Client: The target is transcription elongation factor SPT4 from Debaryomyces hansenii.

Its sequence: MSARSERACMLCGIIQPFRKFVDFGCPNCESVLHFQDNEDNQVQDCTSPSFEGLVALGDETKSPGGERLRIDSFVAGLYAVKINGKLPPHIIGDLADQNISYRPRDGSAED

The starting minibinder, 71 residues long: SLFDEYIQNYLQVVGDRALGIYLDMYKLGVSEEEIRREAERRYPDYRVEDVEVLVFSAGTVYYVELRRKPQ

The two are predicted to dock like this:
Amino acid sequence: MSARSERACMLCGIIQPFRKFVDFGCPNCESVLHFQDNEDNQVQDCTSPSFEGLVALGDETKSPGGERLRIDSFVAGLYAVKINGKLPPHIIGDLADQNISYRPRDGSAED
Amino acid sequence: SLFDEYIQNYLQVVGDRALGIYLDMYKLGVSEEEIRREAERRYPDYRVEDVEVLVFSAGTVYYVELRRKPQ
């Protein structure tokens, strides 16, 4: 149990305390993941408390992480380099229906 | 200014609440009080209700919770 309860969004990698995901959603992915439109289970299923590597992204221009997520711009914040866990299959399917490719942030080579 | 050049922020608005993310990537020693003043300057219609701080090797992140002022 973490004193800070920080989690990483599995889609964009931004790190926020769990309650901030619940109360405010994801600043990059809310239009896709809809944390505010769903029960707490969506946040639990689509964010991970287990992540490695911390990168601060302060430029409002695109970043490599944002480019992989097809987000027009990224929000300044703290991001995880590797995230243990994957989006649930039904969410991956929903993303694919919107022409959004999901690549887990586990550091593996692209296929 | 220091805030314009080195401290980045973002504001996510939900109803009468908002979350600001302030990132000090250069370890400038900005105090929590300075963050509160900057948030109030940028968003005069809101008051700061809470600041949560995460210190990491490259800097500090401030999660600033705001609420719209009464009419």
């Amino acid at each position: 149990m973490s004193a800070r309860s920080e989690r990483a969004c599995m889609l964009c990698g931004i790190i926020q305390p769990f309650r901030k995901f619940v109360d405010f959603g994801c600043p990059n992915c809310e239009s896709v993941l809809h944390f505010q439109d769903n029960e707490d289970n969506q946040v639990q299923d689509c964010t991970s408390p287990s992540f490695e590597g911390l990168v601060a992204l302060g430029d409002e221009t695109k970043s490599p992480g944002g480019e992989r997520l097809r987000i027009d711009s990224f929000v300044a914040g703290l991001y995880a380099v590797k995230i243990n866990g994957k989006l649930p299959p039904h969410i991956i399917g929903d993303l694919a229906d919107q022409n959004i490719s999901y690549r887990p942030r586990d550091g593996s080579a692209e296929d | 200014s220091l805030f314009d050049e080195y401290i980045q922020n973002y504001l996510q608005v939900v109803g009468d609440r908002a979350l600001g993310i302030y990132l000090d990537m250069y370890k400038l020693g900005v105090s929590e009080e300075e963050i509160r003043r900057e948030a109030e300057r940028r968003y005069p219609d809101y008051r700061v209700e809470d600041v949560e701080v995460l210190v990491f090797s490259a800097g500090t992140v401030y999660y600033v919770e705001l609420r719209r002022k009464p009419q």

What is the site like?

Consultant: The binder's strands cover hydrophobic target residues, including P17, F24, P27, A56 and L78, bordered by the charged E6, K20 and D23. All structures and binding effects here come from computational prediction, not from measurement. Each variant is compared with the reference, meaning the best design so far.

Client: What do the binder mutations Q12→Y, E32→K and E38→D do?

Consultant: Predicted binding is about the same, so the start remains the reference. On the first strand, Y12 trades glutamine's hydrogen bond to the target's F24 backbone for one to the C26 backbone, and lies against F24, C26 and P27. Both helix positions lack steady target contact.

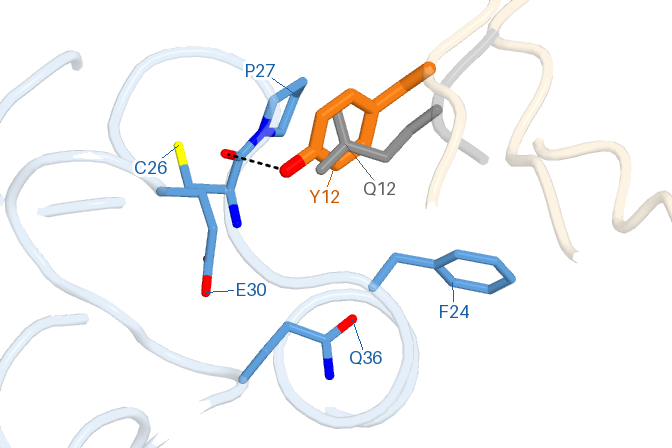
Q12→Y near target F24, C26 and P27, with the old side chain gray, the new one orange and target residues blue. These views use one predicted model apiece and draw its polar contacts as dashes; the discussion ignores those that don't recur across predictions.

Client: And Q8→Y, Q12→Y and Y63→F?

Consultant: Computed binding goes up slightly, and this becomes the reference. Position 8 shifts from target A76 to G58, while Y12 covers F24, C26 and P27. On the fourth strand, F63 loses the hydrogen bond to the target's I15 backbone, keeps Q16 and P17, and adds K20. Broader aromatic packing may outweigh the lost hydrogen bonds, but no mutation is isolated.

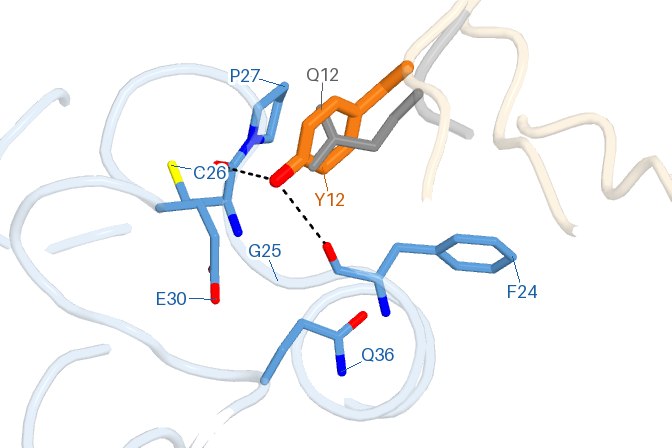
Q12→Y beside target F24, G25, C26 and P27.

Client: What about I7→V, Y12→R and L54→M?

Consultant: Predicted binding holds roughly level, and the reference stays. R12 replaces the ring's packing with hydrogen bonds to the target's F24 backbone and Q36, plus contact with E30, perhaps an even trade. M54 adds target I15 to E6 and P17; position 7 has no steady contact.

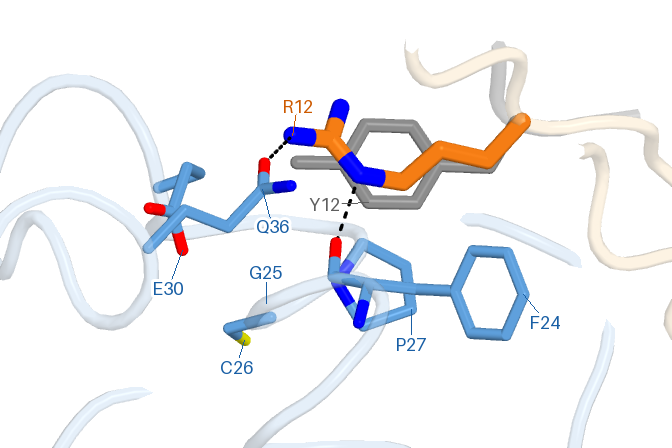
Y12→R with target F24, E30 and Q36.

Client: How about Y12→Q, M25→I and K27→G?

Consultant: Computed binding is essentially unchanged, so none is kept. Q12 regains its hydrogen bond to the target's F24 backbone but leaves C26. In the loop, I25 meets target A56 as methionine does, and position 27 has no lasting contact.

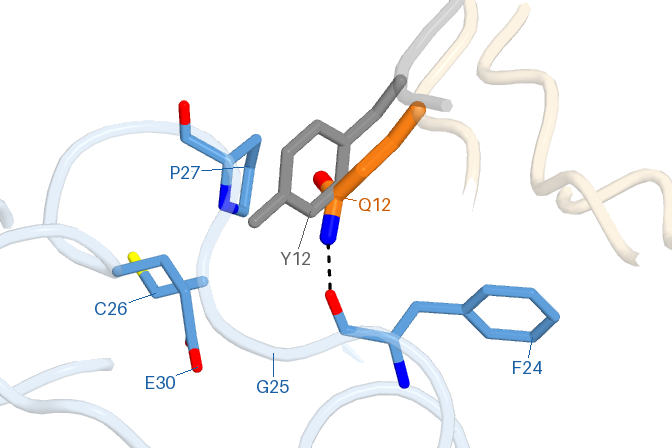
Y12→Q with target F24, C26 and P27.

Client: What happens with L2→N, I7→V and E32→K?

Consultant: Predicted binding is stronger, and all three enter the reference. These loop and helix positions have no steady target contact before or after, and binder F56 loses its contact with target E6. The contacts do not explain the gain.

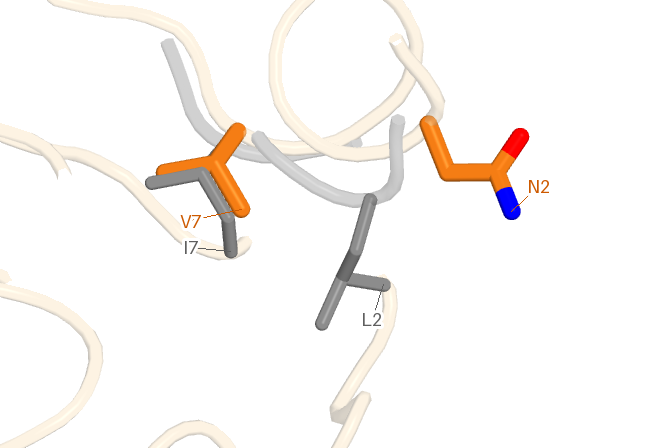
L2→N and I7→V, with no target residue close enough to draw.

Client: And Y6→N, K27→G and P44→S?

Consultant: Computed binding goes down, so the reference stands. All three are loop positions without steady target contact. Elsewhere the binder gains hydrogen bonds, from Y12 to the target's F24 backbone and from the V55 backbone to target R4, which leaves the decline unexplained.

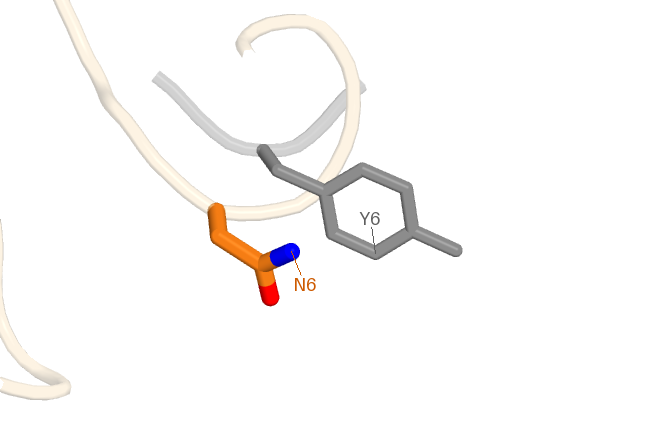
Y6→N, with no target residue close enough to draw.

Client: What of L19→F, F56→W and F63→S?

Consultant: Predicted binding is far weaker, and the variant is dropped. In the reference, L19 touches target K20 and F24, F56 touches target L54 and L78, and F63 covers Q16, P17 and K20. The variant cannot be placed reliably, so its contacts are unknown. Enlarging two side chains while removing another's ring plausibly spoils the fit.

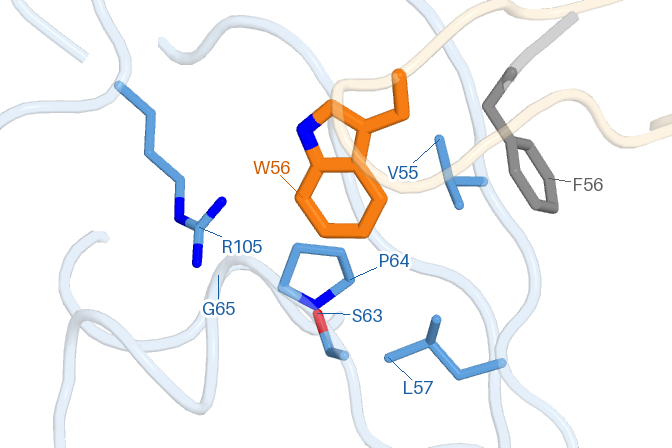
F56→W, with the old binder laid onto the new pose, near target V55, L57 and P64.

Client: And V13→E, K27→G and P44→S?

Consultant: Computed binding goes up, making this the reference. None of the three touches the target steadily, though binder I21 now reaches target P27 and F56 regains E6. The same two loop mutations accompany a decline when paired with Y6→N, suggesting that the difference lies in adding E13, retaining Y6, or both.

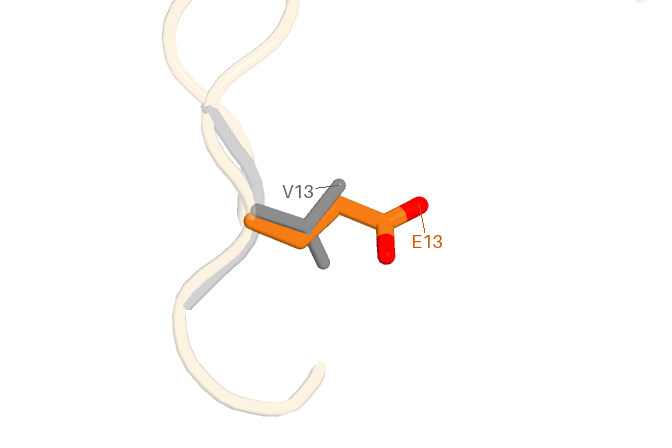
V13→E, with no target residue close enough to draw.

Client: What do E52→W, F56→I and E65→L give?

Consultant: Much weaker predicted binding, so they are discarded. Binder E52 and E65 both form salt bridges with target K20 in the reference, and F56 rests against target E6, L54 and L78. No dependable arrangement emerges for the variant; losing both acids, the ring, or all three could be responsible.

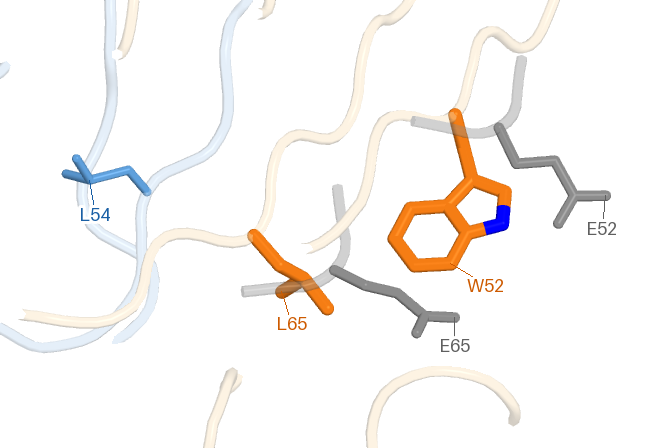
E65→L and E52→W, with the old binder laid onto the new pose, near target L54.

Client: How do Y8→N, Y12→L and A18→F fare?

Consultant: Computed binding goes down sharply, and the reference is retained. N8 loses tyrosine's contacts with target G58 and D59. L12 touches target E30 instead of F24, C26 and P27, while F18, like alanine, only grazes F24. Removing both rings probably costs the first strand much of its packing.

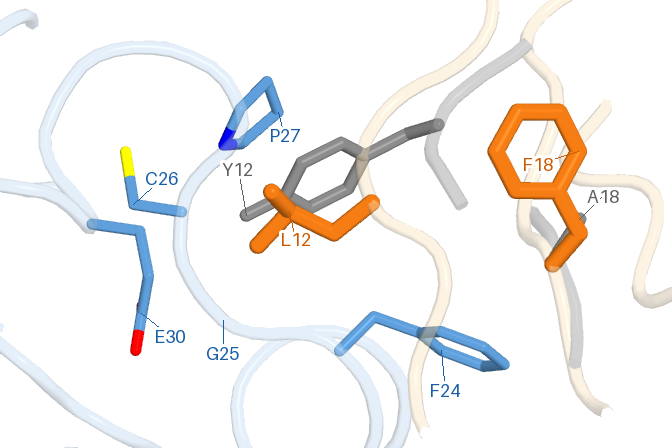
Y12→L and A18→F with target F24, P27 and E30.

Client: And Y8→H, V14→N and E52→Q?

Consultant: Predicted binding is weaker, so nothing carries forward. H8 keeps target G58 and hydrogen-bonds to the D59 backbone. N14 leaves target F24 for a hydrogen bond with Q36, and Q52 turns the K20 salt bridge into a hydrogen bond. The new polar contacts may not repay the lost packing and charge pairing.

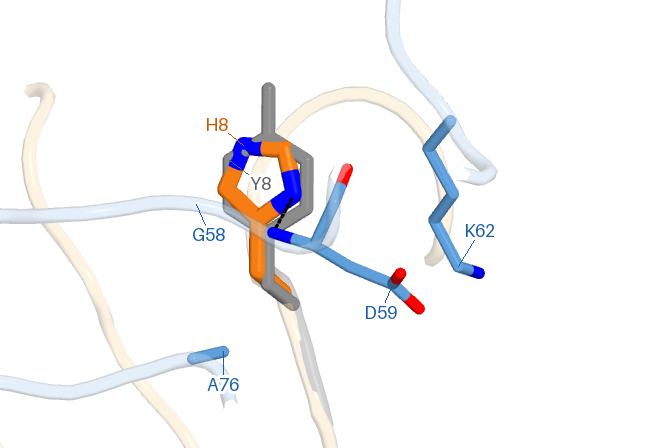
Y8→H with target G58, D59, K62 and A76.

Client: What about M25→K, F56→Y and A58→I?

Consultant: Computed binding goes down steeply, and the variant is set aside. In the reference, M25 meets target A56, while F56 and A58 both meet target L54. The variant's placement is uncertain, but this largely hydrophobic patch may resist an added charge, hydroxyl or bulk.

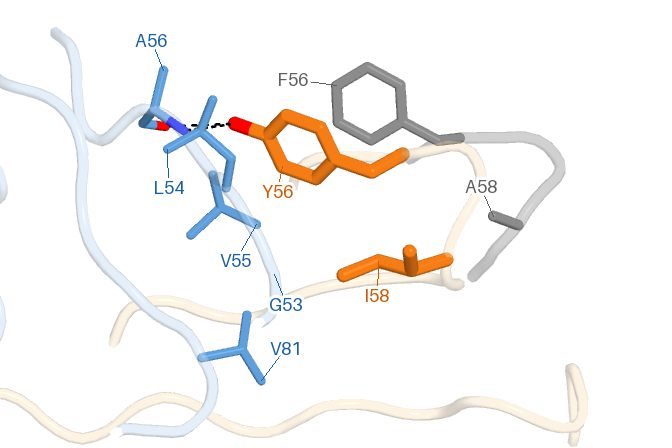
F56→Y and A58→I, with the old binder laid onto the new pose, near target L54, V55 and A56.

Client: And Y8→L, Y12→L and E52→L?

Consultant: Predicted binding is much weaker, leaving the reference in place. The leucines replace rings that cover target G58, D59, F24, C26 and P27, and an acid paired with K20. There is no trustworthy pose to read new contacts from, but hydrophobicity alone seems insufficient across these positions.

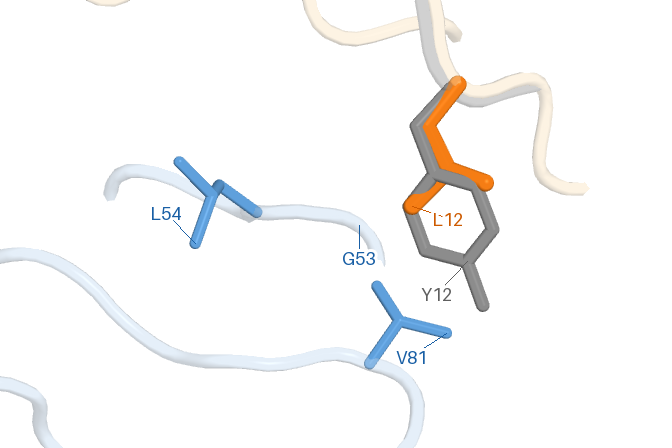
Y12→L, with the old binder laid onto the new pose, near target G53, L54 and V81.

Client: What comes of E52→F, V61→R and F63→D?

Consultant: Computed binding goes far down, and none is adopted. Reference E52 pairs with target K20, V61 touches L78, and F63 covers Q16, P17 and K20. The variant has no reliable placement, possibly because it removes a salt bridge and puts charges where nonpolar side chains pack.

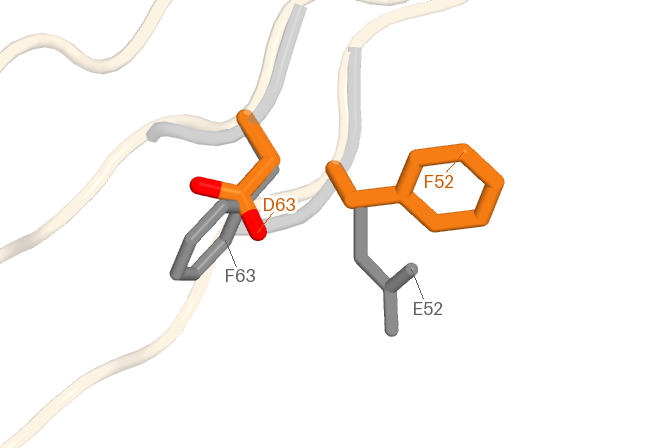
F63→D and E52→F, with the old binder laid onto the new pose and no target residue close enough to draw.

Client: How about Y12→R, M25→P and L54→M?

Consultant: Predicted binding is weaker, so the reference holds. R12 again swaps ring packing for hydrogen bonds to the target's F24 backbone and Q36, and M54 adds target I15 and Q16. P25 hardly reaches target A56, methionine's partner. Because R12 and M54 appear in an earlier neutral variant, proline is the likeliest cause, although the backgrounds differ.

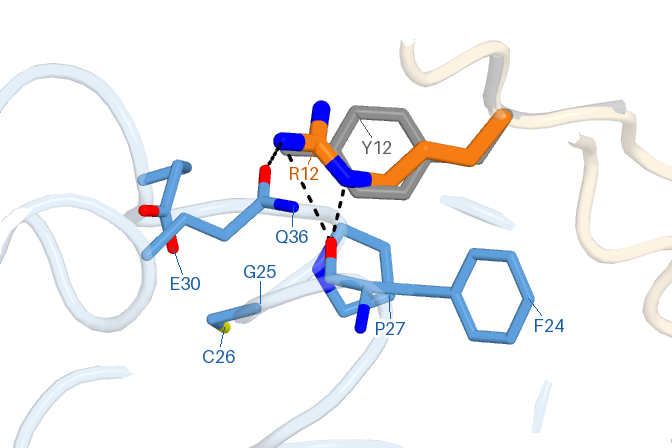
Y12→R beside target F24, P27, E30 and Q36.

Client: And Y10→H, K32→E and A58→E?

Consultant: Computed binding goes down a long way, and these are not kept. H10 retains target V75 and adds A76, position 32 still lacks steady contact, and E58 nearly loses alanine's contact with target L54. An acid beside that leucine may be unfavorable, but its effect cannot be separated from the others.

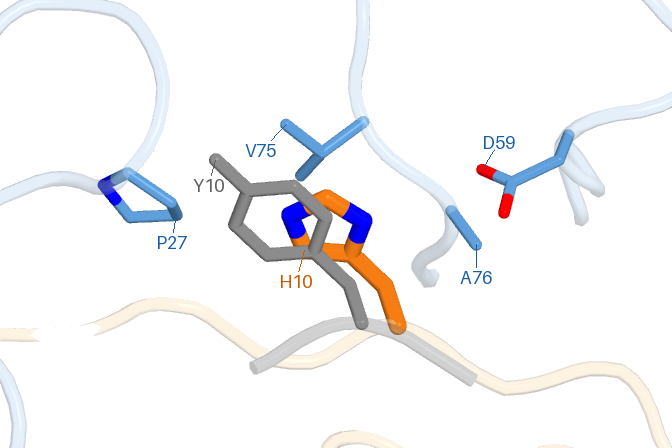
Y10→H with target P27, D59, V75 and A76.

Client: Which design is best overall?

Consultant: The one carrying L2→N, I7→V, Q8→Y, Q12→Y, V13→E, K27→G, E32→K, P44→S and Y63→F. Its predicted binding is far stronger than the start's, and its interface is modelled with confidence.

Its sequence: SNFDEYVYNYLYEVGDRALGIYLDMYGLGVSKEEIRREAERRYSDYRVEDVEVLVFSAGTVYFVELRRKPQ

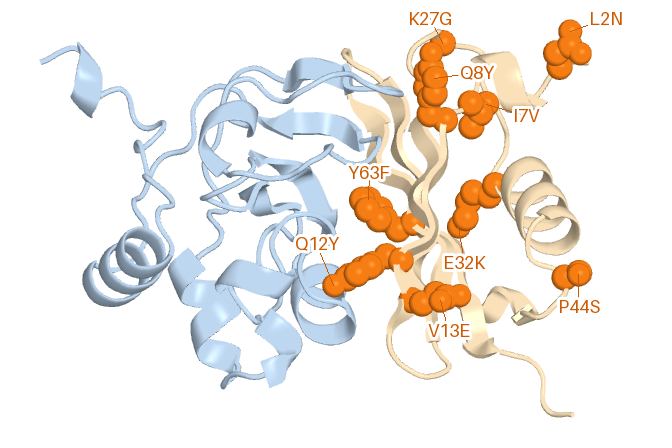
The final complex, with the target pale blue, the binder pale orange and side chains that differ from the start as orange spheres.

Client: So what does this target want from a binder?

Consultant: The predictions favor a broad aromatic and nonpolar face. Binder Y8 sits on target G58 and D59, and Y12 on F24, C26 and P27, although glutamine or arginine at 12 can be tolerated. Binder V14 and L19 also cover F24, and F63 covers Q16, P17 and K20. Nonpolar L23, M25, F56, A58 and V61 meet the target's L54, A56 and L78 patch, while acids at 52 and 65 pair with target K20.

The predictions disfavor variants that remove those acids, replace the rings at both 8 and 12, alter F56, put proline at 25, or bring charge onto the nonpolar face. Since mutations come in groups, each preference is an inference, and positions away from the interface can also shift computed binding.